Designing a minibinder against an acetolactate synthase small subunit

The target is the small, regulatory subunit of acetolactate synthase from Acidobacteriota, or possibly one domain of it.

Target sequence: MPHVLVVYTDDEPGVLTRVASLIRRRGFNIHSLTVGPTERAGLSRMTIVVDAEAPTVRQAVEHLRKLVNVLAVEQLGDRPMVVRDLVLVRVAATPEVRSEVLQLAQVFRANVVDIADDSLVIECTGSLAKIDALVDSMRPFGILELGRTGAVAMARGTRTPTPSRAPVPLRTGTGPEAMSV

The starting binder has 64 residues: RTVRVRIDDDDDGIFASAEAEIRPDGTPVASMHFDPPPDAPDAKEAQSEAQDAFLRMLEEAERQ

In silico complex, binder last:
Amino acid sequence: MPHVLVVYTDDEPGVLTRVASLIRRRGFNIHSLTVGPTERAGLSRMTIVVDAEAPTVRQAVEHLRKLVNVLAVEQLGDRPMVVRDLVLVRVAATPEVRSEVLQLAQVFRANVVDIADDSLVIECTGSLAKIDALVDSMRPFGILELGRTGAVAMARGTRTPTPSRAPVPLRTGTGPEAMSV
Amino acid sequence: RTVRVRIDDDDDGIFASAEAEIRPDGTPVASMHFDPPPDAPDAKEAQSEAQDAFLRMLEEAERQ
Repeated sequence: MPHVLVVYTDDEPGVLTRVASLIRRRGFNIHSLTVGPTERAGLSRMTIVVDAEAPTVRQAVEHLRKLVNVLAVEQLGDRPMVVRDLVLVRVAATPEVRSEVLQLAQVFRANVVDIADDSLVIECTGSLAKIDALVDSMRPFGILELGRTGAVAMARGTRTPTPSRAPVPLRTGTGPEAMSV
Repeated sequence: RTVRVRIDDDDDGIFASAEAEIRPDGTPVASMHFDPPPDAPDAKEAQSEAQDAFLRMLEEAERQ
């Protein structure tokens, strides 16, 4: 069963890597991870969807809370929440099948954002289940390219204040090696 | 720094999408998603490999 975590962190180098590394060492498969700024300067918010058993996830949450620069961890799991994801998918759509692909996109209320001789690019936003169903419905035609952001999630109901504490900044790691992928 | 990776296996149609940017002020903006077909027999192993690749890319990007 997938679990949804929200992690608030300071905007310091290395924090994203430390969070992802901890989850990886615990043996979780991360289904998706997103991170971006919040309404408060210097604070970032991560949404992490993991596939693991509930007791194991609870242990990971406790370890995440102990990391430097992690200000809060909220496990959304089975609580009422809003979840949104975005996909761009390029689907093989020769003239013979293009009408069928367009009809399927309309069922999902997706947008066709590019048309080429033998392909379409379809944009869709929505719940994880909606995006999964859209992608699965397009596989028989042939998926030529797929880009998906991963989930952003937020609890429904009364707002919980975003944390405001900022620990002492950490510098980038000690290794000098560059990466260009 | 912007780091992008696409991992797919044409035989079973497994896709992974990942993007990360660490701005000069330390602000991270990143997304990662692993999207296997529902019946892929090696999806867990592929997901683990994609996660390891993404983690290595993040570690390298943050060293700059």

The site centers on the target strand from H31 to P37. To one side lie the loop around D11 and the helix carrying L16, A20 and R24. To the other lie R139, I143 and the strand containing L146 and R148. All structures here are predicted, and every effect on binding is judged by computation rather than measured. Each trial substitutes binder residues in the baseline, the best design so far.

Trial 1 makes P28->V in a binder loop, where the proline rests against target D11, V35 and S44. Predicted binding after P28->V is about the same. Valine only grazes target L16, V35 and G36, so the proline's contacts seem dispensable at this stage. The baseline stays.

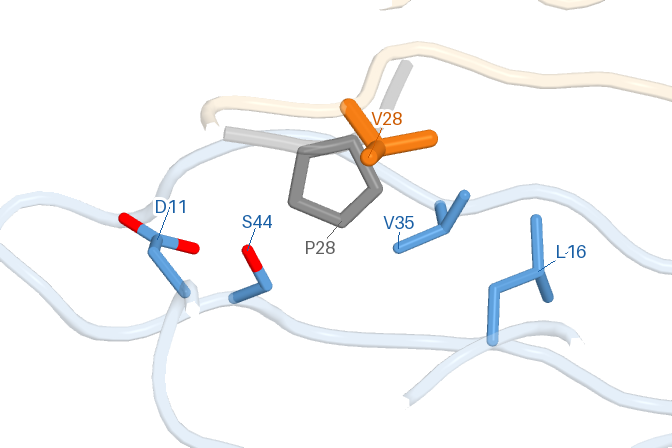
P28->V near target D11, L16, V35 and S44, with the old side chain gray, the new one orange and target residues blue. Throughout, dashed lines are the polar contacts of just the one model drawn; some don't hold up in repeat predictions, and the text doesn't count them.

Trial 2 makes R6->Q + M32->S. Binder R6 hydrogen-bonds to the backbone of target L144 and touches E145, while binder M32 lies against target I30 and pairs backbones with L33. For this variant, the predicted strength of binding shrinks, and the pair is dropped. No reliable pose emerges. Losing hydrophobic cover over target I30 is a plausible cause, but R6->Q may contribute.

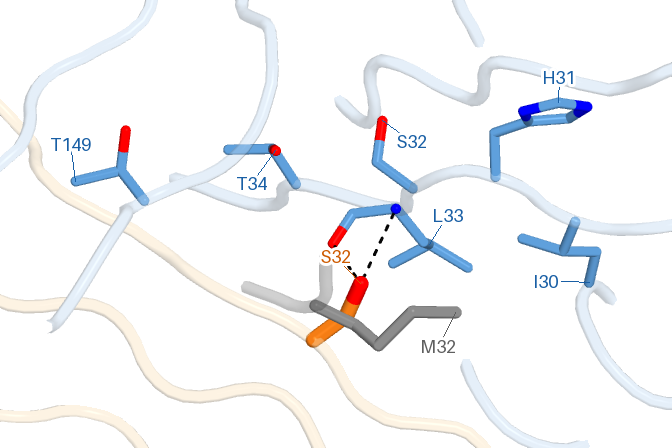
M32->S beside target I30, S32 and L33.

Trial 3 makes T27->N, at a loop residue that just brushes target D11. Think of T27->N as a large upgrade to predicted binding, and it becomes the baseline. N27 touches target D11, V15 and L16, and forms hydrogen bonds with D11 and the backbones of E12 and L16. Binder R23 also gains a salt bridge to target D11. The short amide, able to both donate and accept hydrogen bonds, probably anchors the binder loop where the target's loop meets its helix.

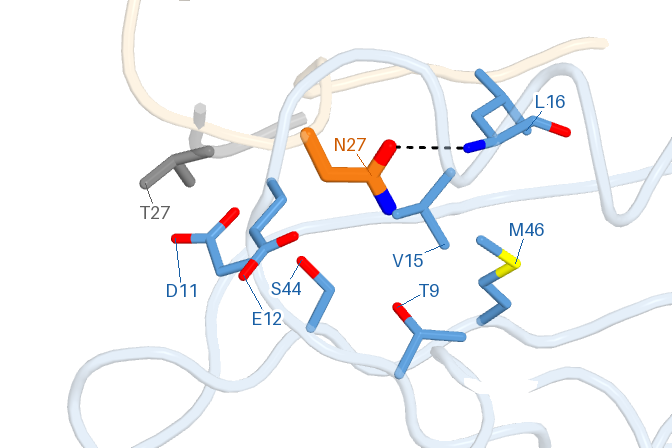
T27->N among target D11, E12, V15 and L16.

Trial 4 makes D35->S in the binder's third strand, where the aspartate sits near the like charge of target D132. In the model, D35->S leaves the binder about as sticky as before, and it is not kept. Serine makes no steady contact, and removing the apparent repulsion brings no clear benefit.

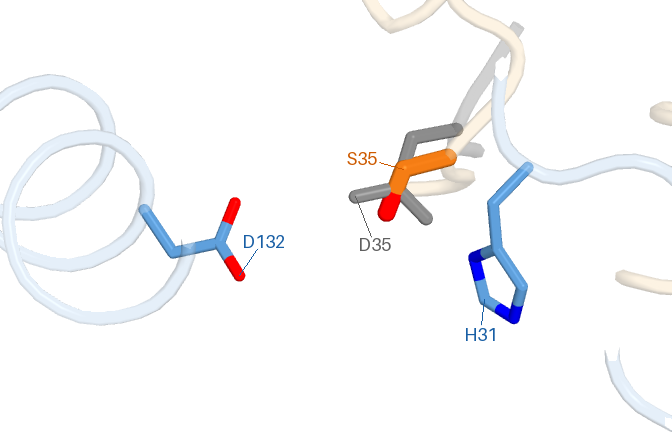
D35->S near target H31 and D132.

Trial 5 makes S17->H + S31->K. Binder S17 hydrogen-bonds to the backbone of target R148, and binder S31 touches target T149. Predicted binding after the pair is weaker, so the baseline stands. The histidine loses the hydrogen bond and only skims target L146 and R148, while the lysine still reaches T149. The lost bond may matter, as may the added positive charge near target R148.

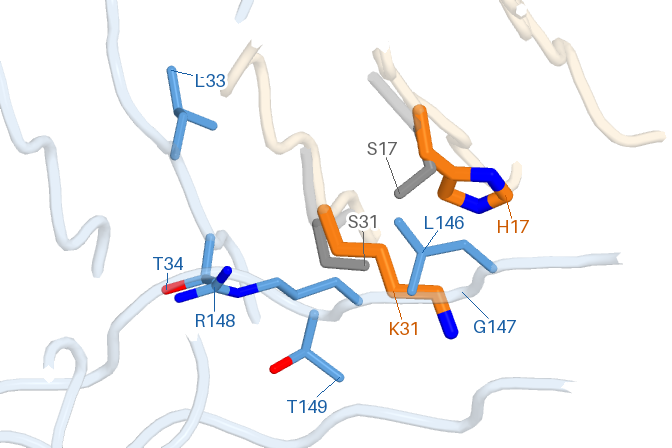
S17->H + S31->K near target L146, R148 and T149.

Trial 6 makes S31->T + M32->F. Binder S31 touches target T149, and binder M32 now lies against target L33 and pairs backbones with L33 and T149. For this variant, the computed strength of binding grows, and both substitutions carry forward. T31 keeps the contact with target T149. F32 covers target I30 and S32 while staying paired with L33, and binder F15 regains target I143 and L146. The ring may fill the space beside the paired strands better, though neither substitution is tested alone.

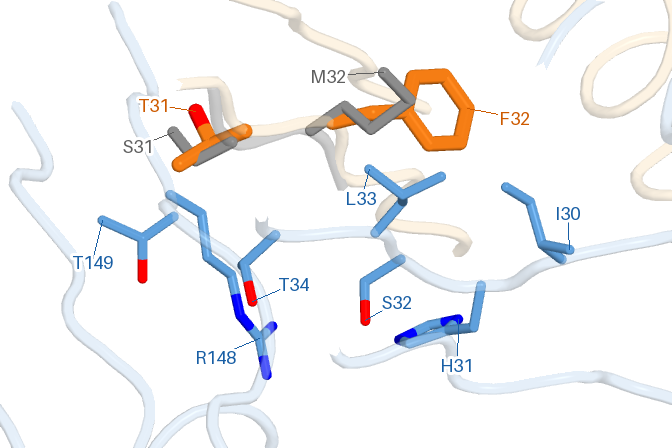
S31->T + M32->F against target I30, S32, L33 and T149.

Trial 7 makes F54->Y on the binder helix, where the ring sits against target L16, A20 and L33. Think of F54->Y as a large downgrade to predicted binding, with the baseline unchanged. The complex can no longer be modelled with confidence. Tyrosine adds only a hydroxyl, which suggests that this nonpolar patch lacks either room or a hydrogen-bond partner for it.

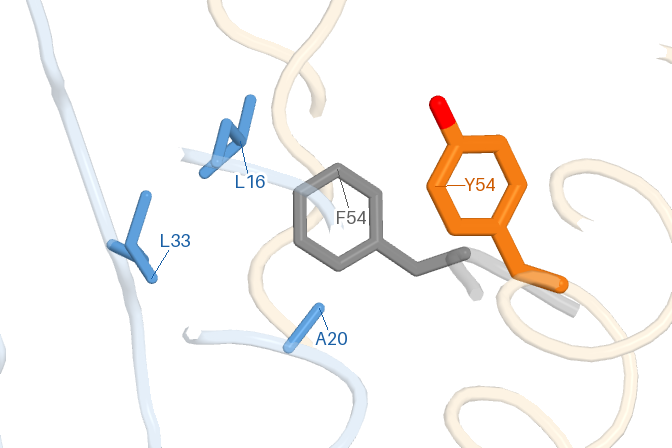
F54->Y laid onto the earlier design's pose, beside target L16, A20 and L33.

Trial 8 makes L55->Y + L58->H. Binder L55 meets target A20, S21 and R24, and binder L58 meets target L16 and T17. In the model, the pair renders the binder far less sticky, and it is dropped. Again there is no trustworthy pose. Bulkier, more polar rings probably fit poorly between the two helices, although either one could be responsible.

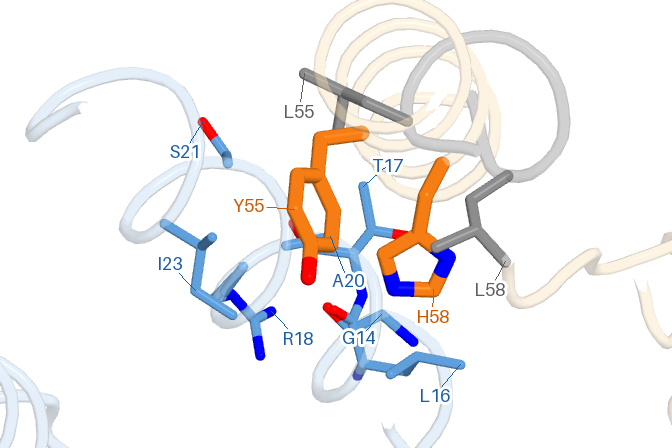
L55->Y + L58->H laid onto the earlier design's pose, along target L16, T17, A20 and S21.

Trial 9 makes H33->T + S48->L. Binder H33 touches target S32, R148 and G150 and hydrogen-bonds to R148, while binder S48 hardly reaches target R24. Predicted binding after the pair is stronger, giving a new baseline. T33 touches only target R148, L48 finds target G27, and binder T31 gains a hydrogen bond to the backbone of target T149. Threonine's preference for strands and leucine's added nonpolar contact could each help.

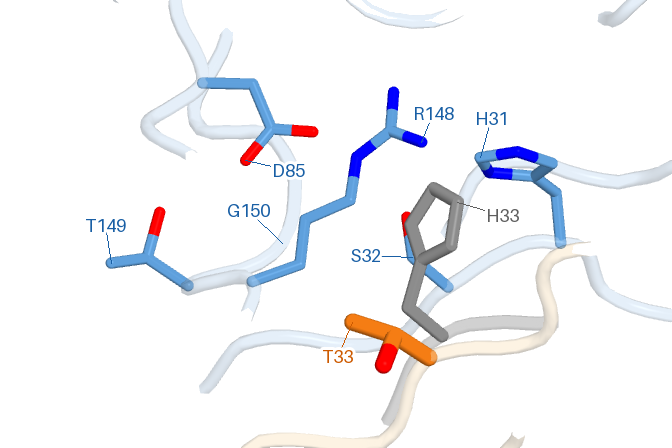
H33->T near target S32, R148 and G150.

Trial 10 makes T33->L, replacing the threonine that rests on target R148. For the T33->L variant, the expected strength of binding shrinks, so threonine stays. Leucine still touches target R148, but binder G13 loses its bond to target R139, and binder F15 loses target I143 and L146. As with histidine, a larger side chain without beta-branching may suit this strand position less well.

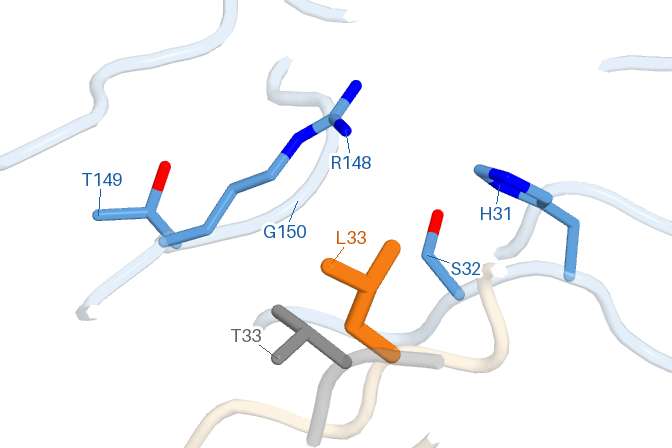
T33->L near target S32, R148 and T149.

Trial 11 makes I7->R + N27->S. Binder I7 has no steady target contact, while binder N27 holds hydrogen bonds to target D11, E12, L16 and S44. Think of the pair as a downgrade to predicted binding, and it is not kept. R7 finds no partner, S27 only brushes target D11 and S44, and binder R23 loses its salt bridge. Serine is probably too short to sustain the network, though the arginine could act indirectly.

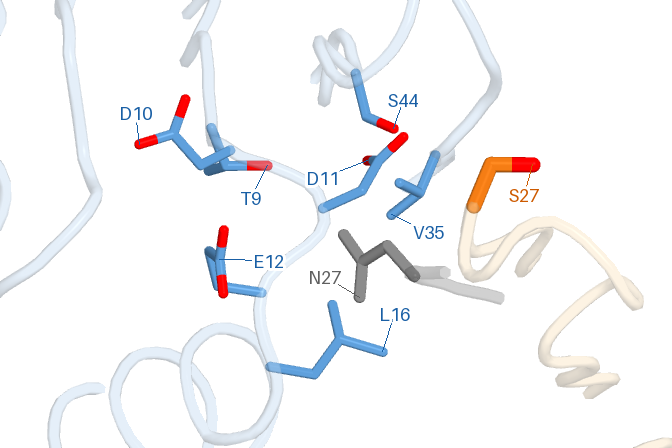
N27->S near target D11, E12, L16 and S44.

Trial 12 makes V29->I + D35->G. Binder V29 lightly contacts target V35, G36 and P37. Binder D35, still near target D132, now has a salt bridge to R148 and a backbone hydrogen bond to R139. In the model, the pair renders the binder far less sticky, and the baseline stands. I29 meets target P37, but G35 makes no steady contact, and binder P36 and P37 lose target R139. Since serine was tolerated at 35 in an earlier baseline, glycine's flexibility may matter more than the lost charge. The isoleucine cannot be excluded.

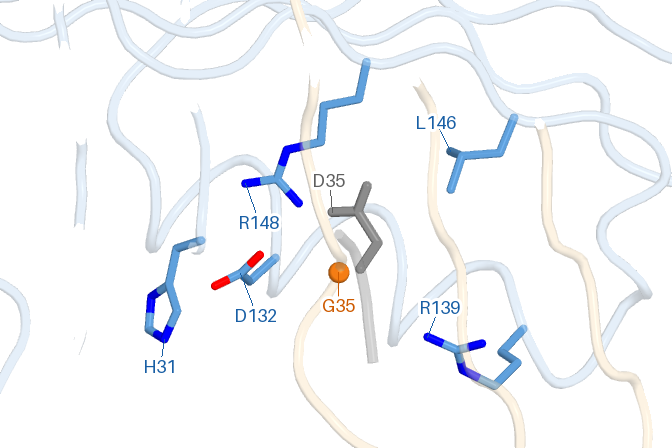
D35->G near target D132, R139 and R148.

Trial 13 makes N27->S + D35->E, changing the binder's contacts with the target's D11 loop and with R139 and R148. Predicted binding after the pair is much weaker, and it is dropped. E35 keeps the aspartate's contacts and adds target L146, whereas S27 scarcely reaches target D11 and binder R23 again loses its bridge. The missing loop network is the likelier cause, but the contacts do not explain why the fall exceeds that of trial 11.

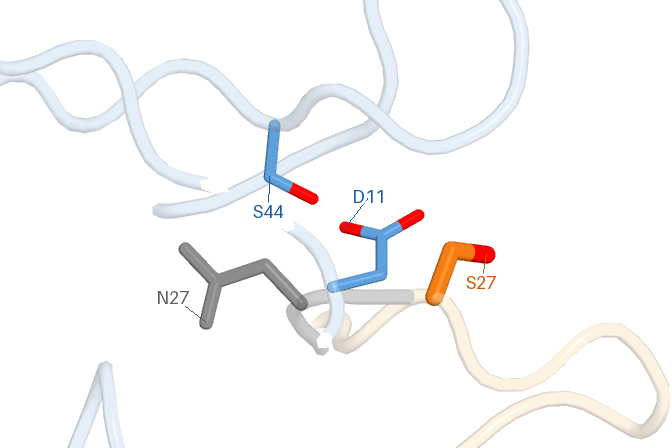
N27->S near target D11 and S44, with the old binder laid onto the new pose.

Trial 14 makes N27->R + Q47->N. Binder N27 ties into the target's D11 loop, and binder Q47 touches target N29 and hydrogen-bonds to the backbone of I30. For this variant, the modelled strength of binding shrinks, leaving the baseline in place. N47 keeps those contacts and adds a hydrogen bond to target N29. R27 touches target P37 and forms a salt bridge to D11, but asparagine's hydrogen bonds and binder R23's bridge disappear. Charge pairing seems a poor replacement for that network.

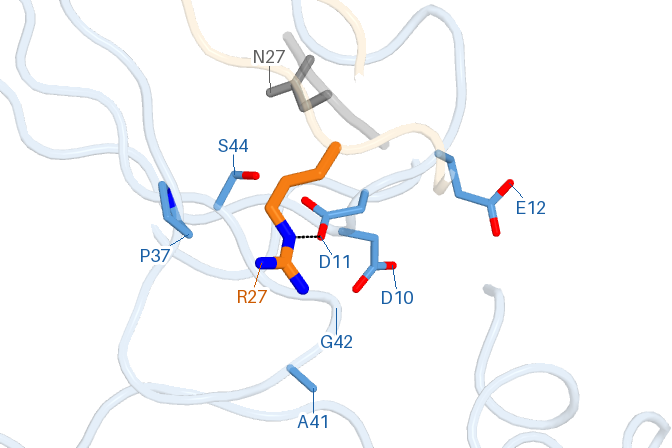
N27->R near target D11, E12, P37 and S44.

Trial 15 makes F15->L + L55->M. Binder F15 lies against target I143 and L146, and binder L55 against target A20, S21 and R24. Think of the pair as a large downgrade to predicted binding, and neither is kept. L15 has no steady contact, M55 loses target R24, and binder F54 slips off target L16 and A20. Packing appears to loosen on both flanks, so the cost cannot be assigned to one substitution.

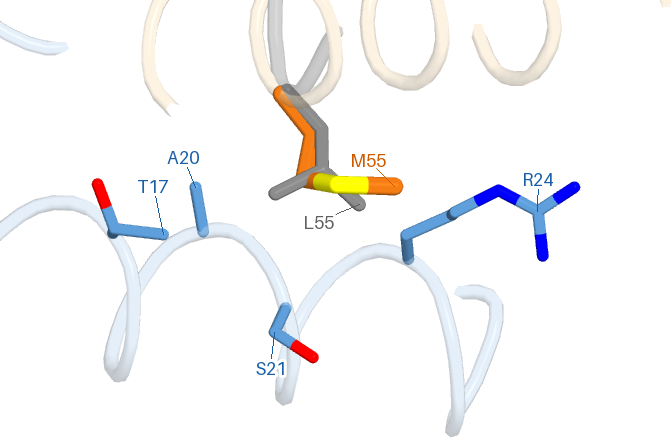
L55->M along target T17, A20, S21 and R24.

The best design comes from trial 9 and carries T27->N + S31->T + M32->F + H33->T + S48->L. It has a confidently modelled interface and is predicted to bind far better than the start.

Final sequence: RTVRVRIDDDDDGIFASAEAEIRPDGNPVATFTFDPPPDAPDAKEAQLEAQDAFLRMLEEAERQ

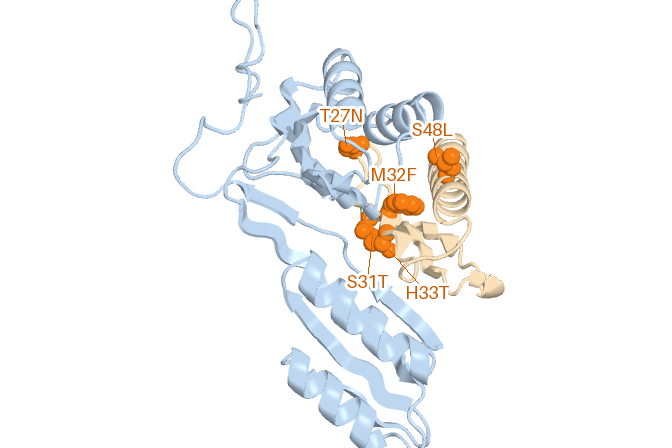
The final complex, with the target pale blue, the binder pale orange and side chains that differ from the start as orange spheres.

The predictions favor a binder that pairs a strand, through positions 30, 32 and 34, with target V35, L33 and H31, and holds both flanks. The clearest preferences are asparagine at binder 27, for hydrogen bonding around target D11, and phenylalanine at 54, for the nonpolar patch of target L16, A20 and L33. Threonine is preferred over leucine at 33, beside target R148. Evidence from paired substitutions also supports binder T31, an aromatic ring at 32 over target I30, F15 against target I143 and L146, and leucines at 48, 55 and 58 along the target helix and its following loop. The predictions argue against a hydroxyl on the ring at 54 and, less certainly, against polar rings at 55 and 58, serine or arginine at 27, serine at 32 and glycine at 35.